Interviewer: The target is the TrmB C-terminal domain-containing transcription regulator from Nitrosocosmicus.

Target sequence: MKIFEELWNMAIPFAIRKKELEYENKKDTKRITGDSENIQREIEVLTLTCKKDLTMLSSNNFLCLLLNKFSFIKSLSSILQRGISIKILAINVDEYLVKQIASINESLQSIRPIQLGFSNKIGDLNEMIMIFNDKNLLRVNYNQDNLLIAVFSNQEHAVLVQQLMFEKYWNEAES

Starting minibinder: NKKEKLKELIKEAIKLIKKVLKNGSSKYEKEINPILKKLQEAVEKYYNIDEFLIWTLKSLIRFLKPFIDDN

Predicted starting complex, target first:
Amino acid sequence: MKIFEELWNMAIPFAIRKKELEYENKKDTKRITGDSENIQREIEVLTLTCKKDLTMLSSNNFLCLLLNKFSFIKSLSSILQRGISIKILAINVDEYLVKQIASINESLQSIRPIQLGFSNKIGDLNEMIMIFNDKNLLRVNYNQDNLLIAVFSNQEHAVLVQQLMFEKYWNEAES
Amino acid sequence: NKKEKLKELIKEAIKLIKKVLKNGSSKYEKEINPILKKLQEAVEKYYNIDEFLIWTLKSLIRFLKPFIDDN
């Protein structure tokens, strides 16, 4: 048995807990600096700290990027087993995306499967907008130099605007 | 100087959103008015109007675009 590997795995939940406390204690808007690995790591931390729900409004290219980054599927498995609601709204119907989500839902057999919707009324969206626990917002997009960037915010007005957008298009997609 | 011009543009955008709510999207008034109040407070409290605040406002305008085009 690898005693150091066990100690390392036990320390990961403490680091996640520390990040949870930081998010709760400070209203802030900040850019996630560095490369795509830093953005992926922030998504992982936010996903693993999720206690209630996760909503995503996204163009299909960013959803494919997210799902093909291998650690995110494992993060989804963890939070789905806890019964957390996950809703994904994409801007275009995509047969491969449907198959990917269906496969995840079948393999997990969770009480709350991932809900996937499509809306062609959003227009030319080229970003991914994630809302964790109704209070932590992450926007991922490309800047004018075609570099992947992300912005985190827990400012109430920013979260509320994006929740309103999501709810409108989500309800239209279901009807 | 740039801050003052940007602040005025944001105030005009909020005024436009309120007008659109009255004329064509009144079913969203209950949901949007609290958000507009929070946005107006954010503009008044912050010295630095940044790209993220502008993006937030653009998102709301995009949501309301069909009603804006009708006016």

Designer: All structures and binding effects here are computed, not measured, and may be mistaken.

Interviewer: What does the binder swap K18→Q do?

Designer: It is predicted to be neutral. Neither side chain at this helix 1 position keeps a contact with the target, so removing the charge seems to cost little, although the binder settles differently. The parent sequence stays as it is.

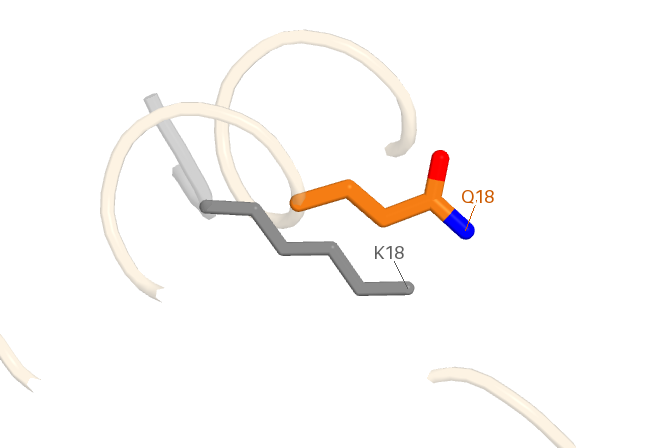
K18→Q, with the old side chain gray and the new one orange; target residues, blue in these close-ups, are too distant to appear. These views use one predicted model apiece and draw its polar contacts as dashes; the description keeps to bonds found in a majority of the models.

Interviewer: What about F52→N/L60→F/R62→L, all in helix 3?

Designer: That candidate is predicted to bind more weakly, and it cannot be placed reliably on the target. In the parent, F52 nestles among target T29, L137, V151, S153 and A158, L60 touches target V161, and R62 hydrogen-bonds to the backbone of target I122. Asparagine is less hydrophobic, phenylalanine is bulkier and a leucine side chain cannot hydrogen-bond, so any of the three could be responsible.

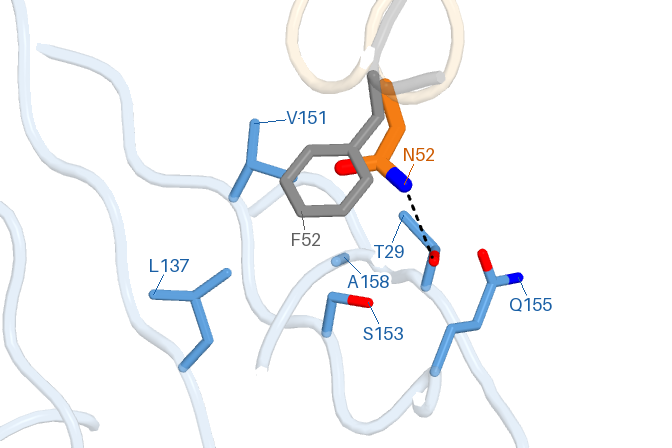
F52→N, with target T29, L137, V151, S153, Q155 and A158.

Interviewer: And L39→M, in helix 2?

Designer: Binding is predicted to be essentially unchanged. Methionine reaches target H157, where leucine has no lasting contact, but binder K38 lets go of that same histidine. The two effects may cancel, and L39 stays.

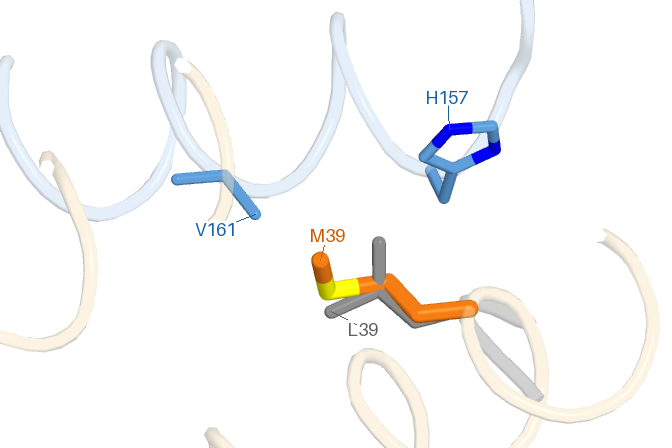
L39→M, with the old binder overlaid on the new pose, beside target H157 and V161.

Interviewer: How does W55→Y fare?

Designer: It is predicted to weaken binding. The tryptophan, in helix 3, hydrogen-bonds to target E127 and lies against E127, I129, L137, R139 and Q162. Tyrosine keeps the hydrogen bond but touches only E127 and R139. The binder moves and its F52 reaches R139 too, yet the smaller ring probably leaves this site underfilled.

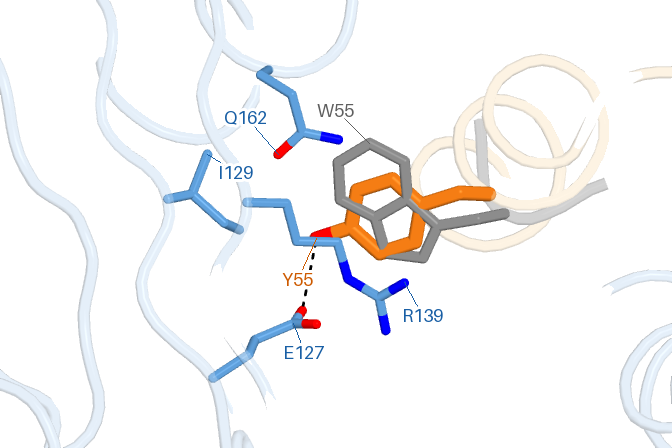
W55→Y, old binder overlaid on the new pose, with target E127, I129, R139 and Q162.

Interviewer: What happens with E31→F/R62→F/F63→W?

Designer: Together they are predicted to be deleterious, and no dependable binding position emerges. In the parent, E31 on helix 2 touches target L164, R62 bonds to the target backbone, and F63 covers target L164, M165 and K168. Crowding by the larger rings or loss of the hydrogen bond could explain it, but the effects cannot be separated.

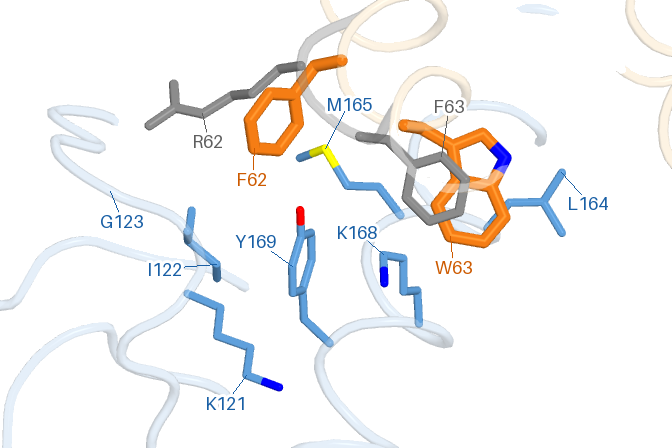
R62→F/F63→W, with target residues including I122, L164, M165, K168 and Y169.

Interviewer: And P66→G, late in helix 3?

Designer: This candidate is predicted to bind more tightly and becomes the parent sequence. Proline has no stable target contact, and glycine only grazes target K168 and Y169. Binder D70, however, gains a salt bridge to K168, perhaps because removing the rigid proline lets the helix end adjust. The gain comes despite binder E51 losing its salt bridge to target R31, and binder E31 and D70 nearing like charges on target E167 and E172.

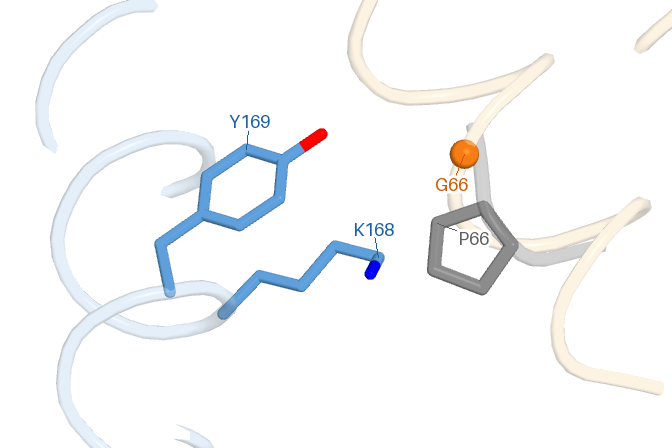
P66→G, old binder overlaid on the new pose, near target K168 and Y169.

Interviewer: What comes of F52→L/F63→L?

Designer: The pair is predicted to strengthen binding, so both swaps are carried forward. L52 trades the phenylalanine's cluster of contacts for target K30, while L63 still covers target L164, M165 and K168. Binder T56 now meets target H157, and binder F67 meets K168. Smaller hydrophobic side chains may let helix 3 seat better, though neither swap can be credited alone.

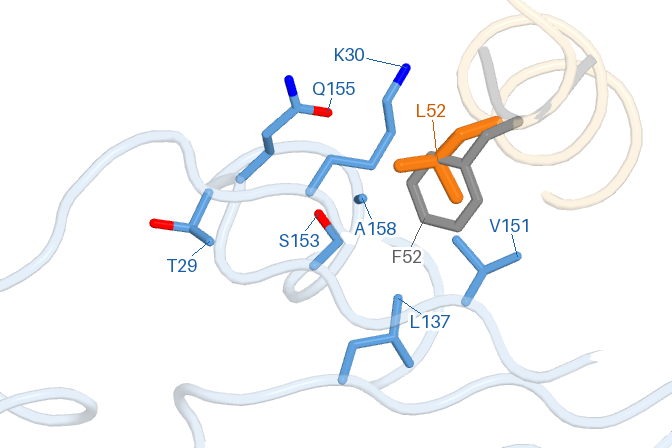
F52→L, with target residues including T29, K30, L137, V151 and S153.

Interviewer: From there, what does L63→Y do?

Designer: It is predicted to be neutral, so leucine stays. Tyrosine touches the same target residues, suggesting that a ring is tolerated here. As the binder repositions, its E51 regains target R31 and its L52 reaches target S153 and A158, but its F67 leaves K168.

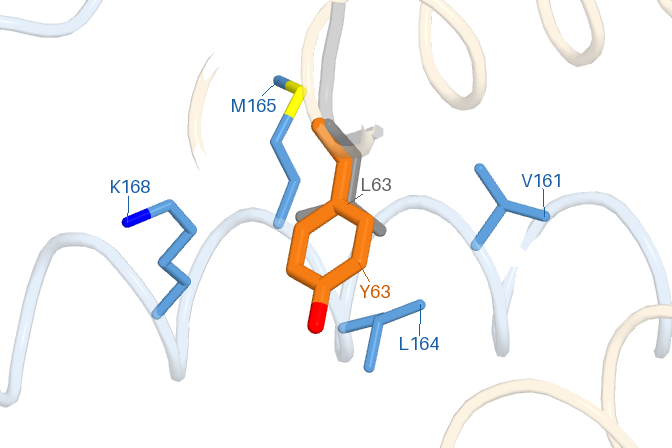
L63→Y, with target V161, L164, M165 and K168.

Interviewer: And L52→V/L63→S?

Designer: That candidate is predicted to bind much more weakly. Position 52 moves from target K30 to T29 and S153, and serine at 63 retains only M165, losing L164 and K168. Binder W55 also loses its hold on target E127, hydrogen bond included. A small polar residue probably covers the hydrophobic patch poorly, but valine may share the blame.

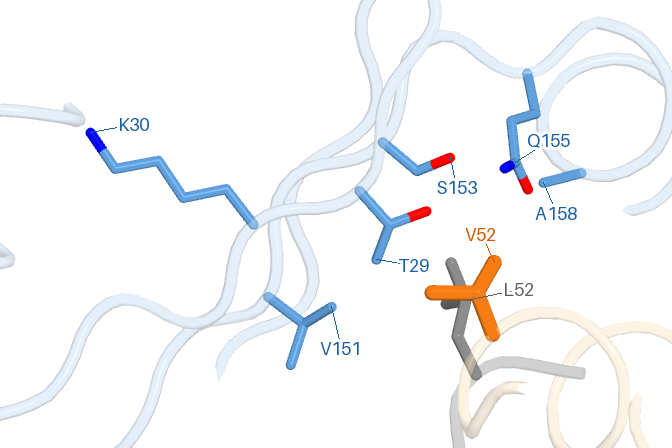
L52→V, with target T29, K30, V151, S153, Q155 and A158.

Interviewer: What about D50→Y, in the loop before helix 3?

Designer: It is predicted to be strongly deleterious. The parent's aspartate forms a salt bridge with target K30, which uncharged tyrosine cannot do, and the binder's placement becomes uncertain. Aspartate can also stabilize the start of a helix, so the cost may extend beyond the charge pair.

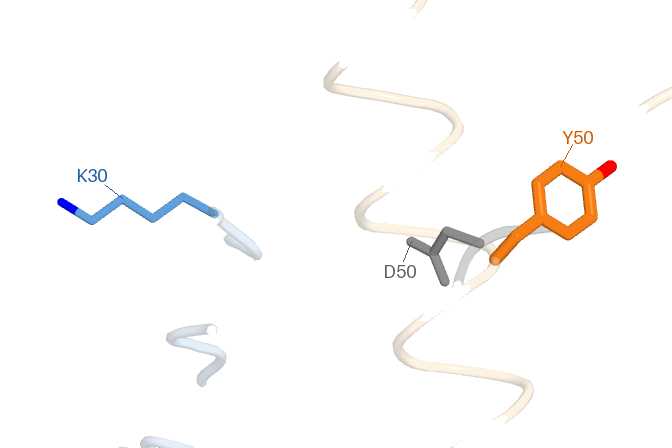
D50→Y, beside target K30.

Interviewer: How does L39→T compare?

Designer: No real change in binding is predicted. In this parent, leucine rests against target H157, and the shorter threonine just brushes it. The binder moves, bringing its L52 to target S153 and A158. That histidine contact seems dispensable, and the parent is kept.

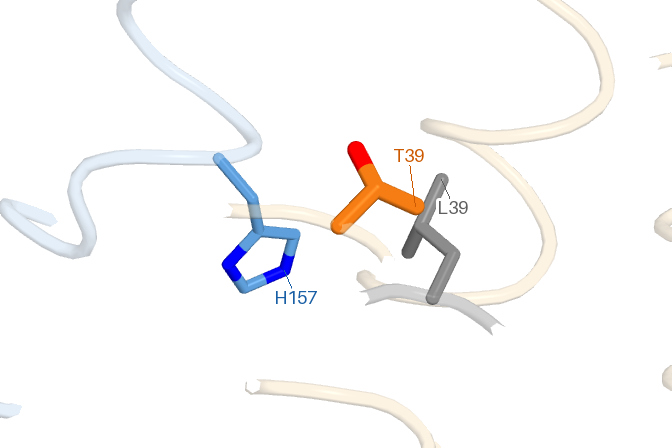
L39→T, beside target H157.

Interviewer: And I35→Y, also in helix 2?

Designer: The swap is predicted to weaken binding. Isoleucine touches target L160 and V161, whereas tyrosine keeps only V161. Binder L52 gains target S153 and A158, but binder K38 loses a salt bridge to target E156, and W55 no longer lies against target E127. The larger ring may be pushing the binder out of place.

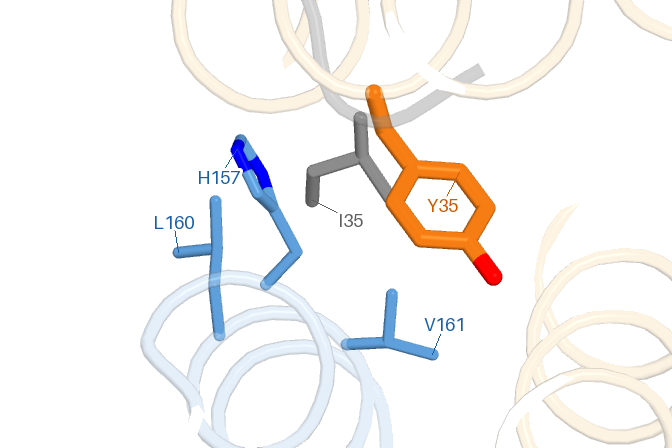
I35→Y, with target H157, L160 and V161.

Interviewer: What does W55→M do?

Designer: Methionine here is predicted to be deleterious. Of the tryptophan's target partners it retains only R139, with a backbone hydrogen bond, and the bond to E127 disappears. Binder L52 picks up target V151, S153 and A158, apparently without compensating. As with tyrosine, the likely problem is that less of the site is covered.

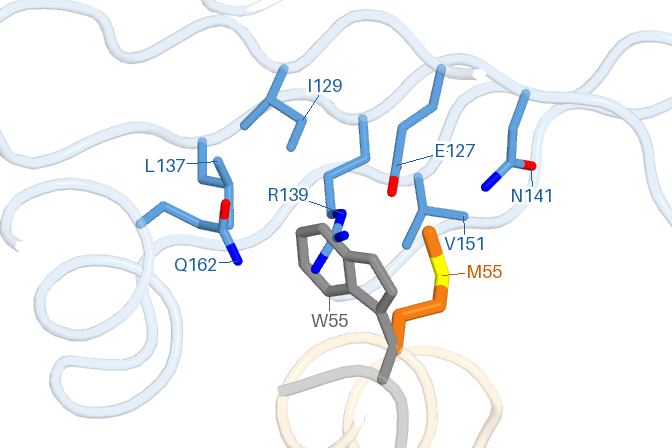
W55→M, with target residues including E127, I129, L137, R139 and Q162.

Interviewer: And I17→T/S26→K/L63→I?

Designer: This candidate is predicted to bind more tightly and takes over as the parent sequence. Positions 17 and 26, in helices 1 and 2, have no persistent target contact before or after. Isoleucine at 63 keeps target L164 and M165 and exchanges K168 for V161, while binder R62 leaves M165. Its branched shape may suit that hydrophobic surface, but the other swaps could contribute indirectly.

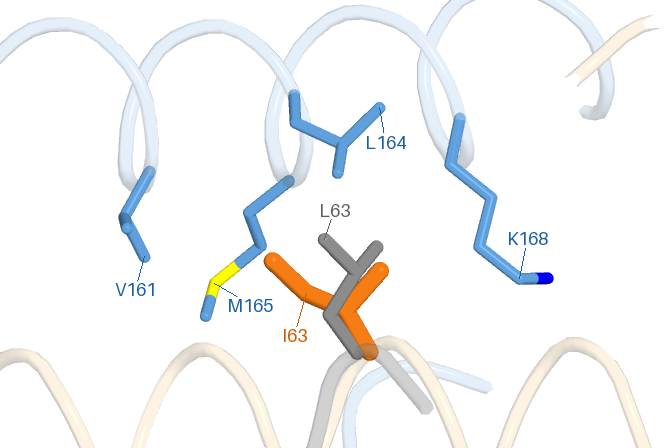
L63→I, with target V161, L164, M165 and K168.

Interviewer: What about L39→H?

Designer: It is predicted to be beneficial, and it joins the parent sequence. Histidine gives up the leucine's contact with target H157 and forms no lasting replacement. Instead the binder reorients: I14 on helix 1 now covers target L160, V161 and L164, while on helix 2, E31 leaves L164 and I35 leaves L160 and L164. The gain plausibly comes from this exchange of helices, though the contacts don't show why histidine prompts it.

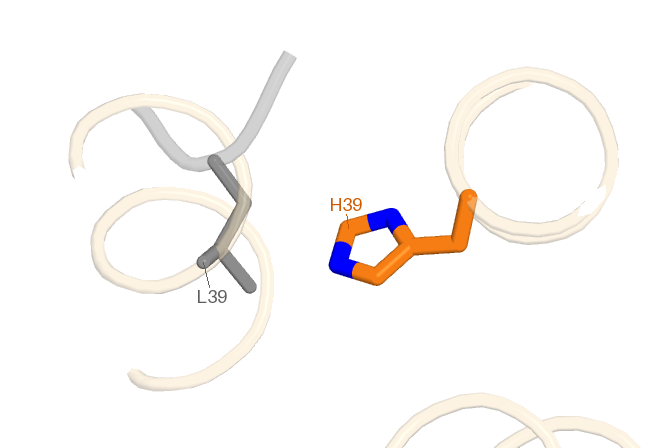
L39→H, old binder overlaid on the new pose, with no target residue near enough to draw.

Interviewer: What happens with I10→W, in helix 1?

Designer: Binding is predicted to be much weaker. Isoleucine lightly touches target H157 and V161, while tryptophan holds no contact. Binder I14 loses its whole patch, and helix 2 returns, with I35 on target L164 and K38 salt-bridged to target E156. The bulky ring may be incompatible with helix 1 lying against the target.

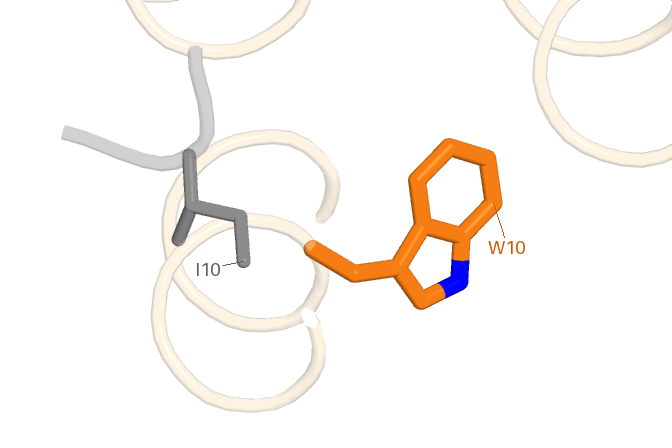
I10→W, old binder overlaid on the new pose, with no target residue within drawing range.

Interviewer: And F67→Y?

Designer: It is predicted to weaken binding greatly. Either ring, near the end of helix 3, rests against target K168, yet binder I14 again loses its patch. Binder I35, H39 and T56 instead gain target L164, V161 and H157, respectively. The local contacts don't explain why one added hydroxyl changes so much.

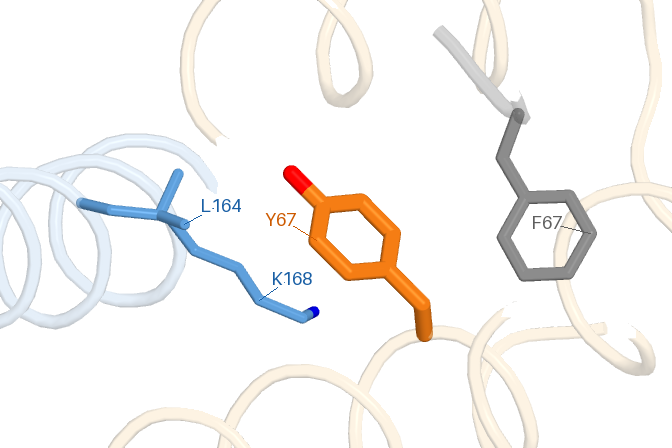
F67→Y, old binder overlaid on the new pose, with target L164 and K168.

Interviewer: Which design comes out best overall?

Designer: The one carrying I17→T/S26→K/L39→H/F52→L/F63→I/P66→G. It is predicted to bind far more tightly than the start, with a confidently modelled interface.

Final sequence: NKKEKLKELIKEAIKLTKKVLKNGSKKYEKEINPILKKHQEAVEKYYNIDELLIWTLKSLIRILKGFIDDN

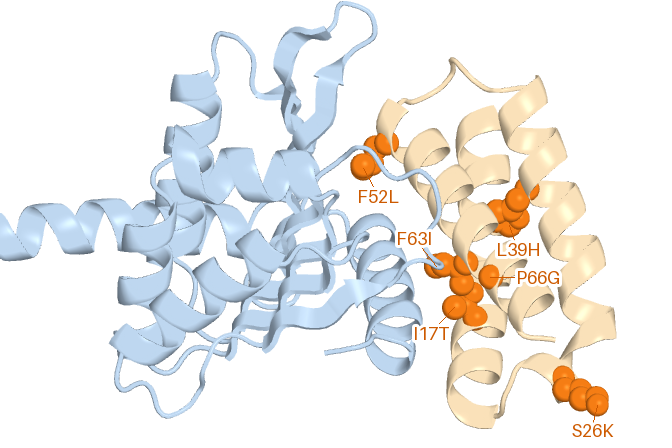
The final complex, with the target pale blue, the binder pale orange and side chains that differ from the start as orange spheres.

Interviewer: So what does this target want from a binder?

Designer: The predictions favor two binder helices covering the hydrophobic surface around target L160, V161, L164 and M165. Helix 1 supplies I14, flanked by K11, T17, K18 and L21, and helix 3 supplies T56, L60 and I63. Position 63 appears to need a substantial, largely hydrophobic side chain, with isoleucine, leucine and tyrosine all accommodated.

They also favor tryptophan at 55, spanning target I129, L137, R139 and Q162 while hydrogen-bonding to E127. Leucine at 52 and phenylalanine at 67 hold the two ends of helix 3, and glycine is preferred to proline at 66. Away from the direct contacts, histidine at 39 favors the arrangement with helix 1 on the target.

Polar groups complete the modelled interface: binder S59 bonds to target Q162, R62 bonds to the backbone of target I122 and D124, and binder E51 and D70 pair with target R31 and K168. Aspartate at 50 is also worth keeping.

The predictions argue against smaller side chains at 55, tryptophan at 10, tyrosine at 35, 50 or 67, and shrinking 52 and 63 together to valine and serine. In none of these candidates does a larger aromatic side chain improve predicted binding.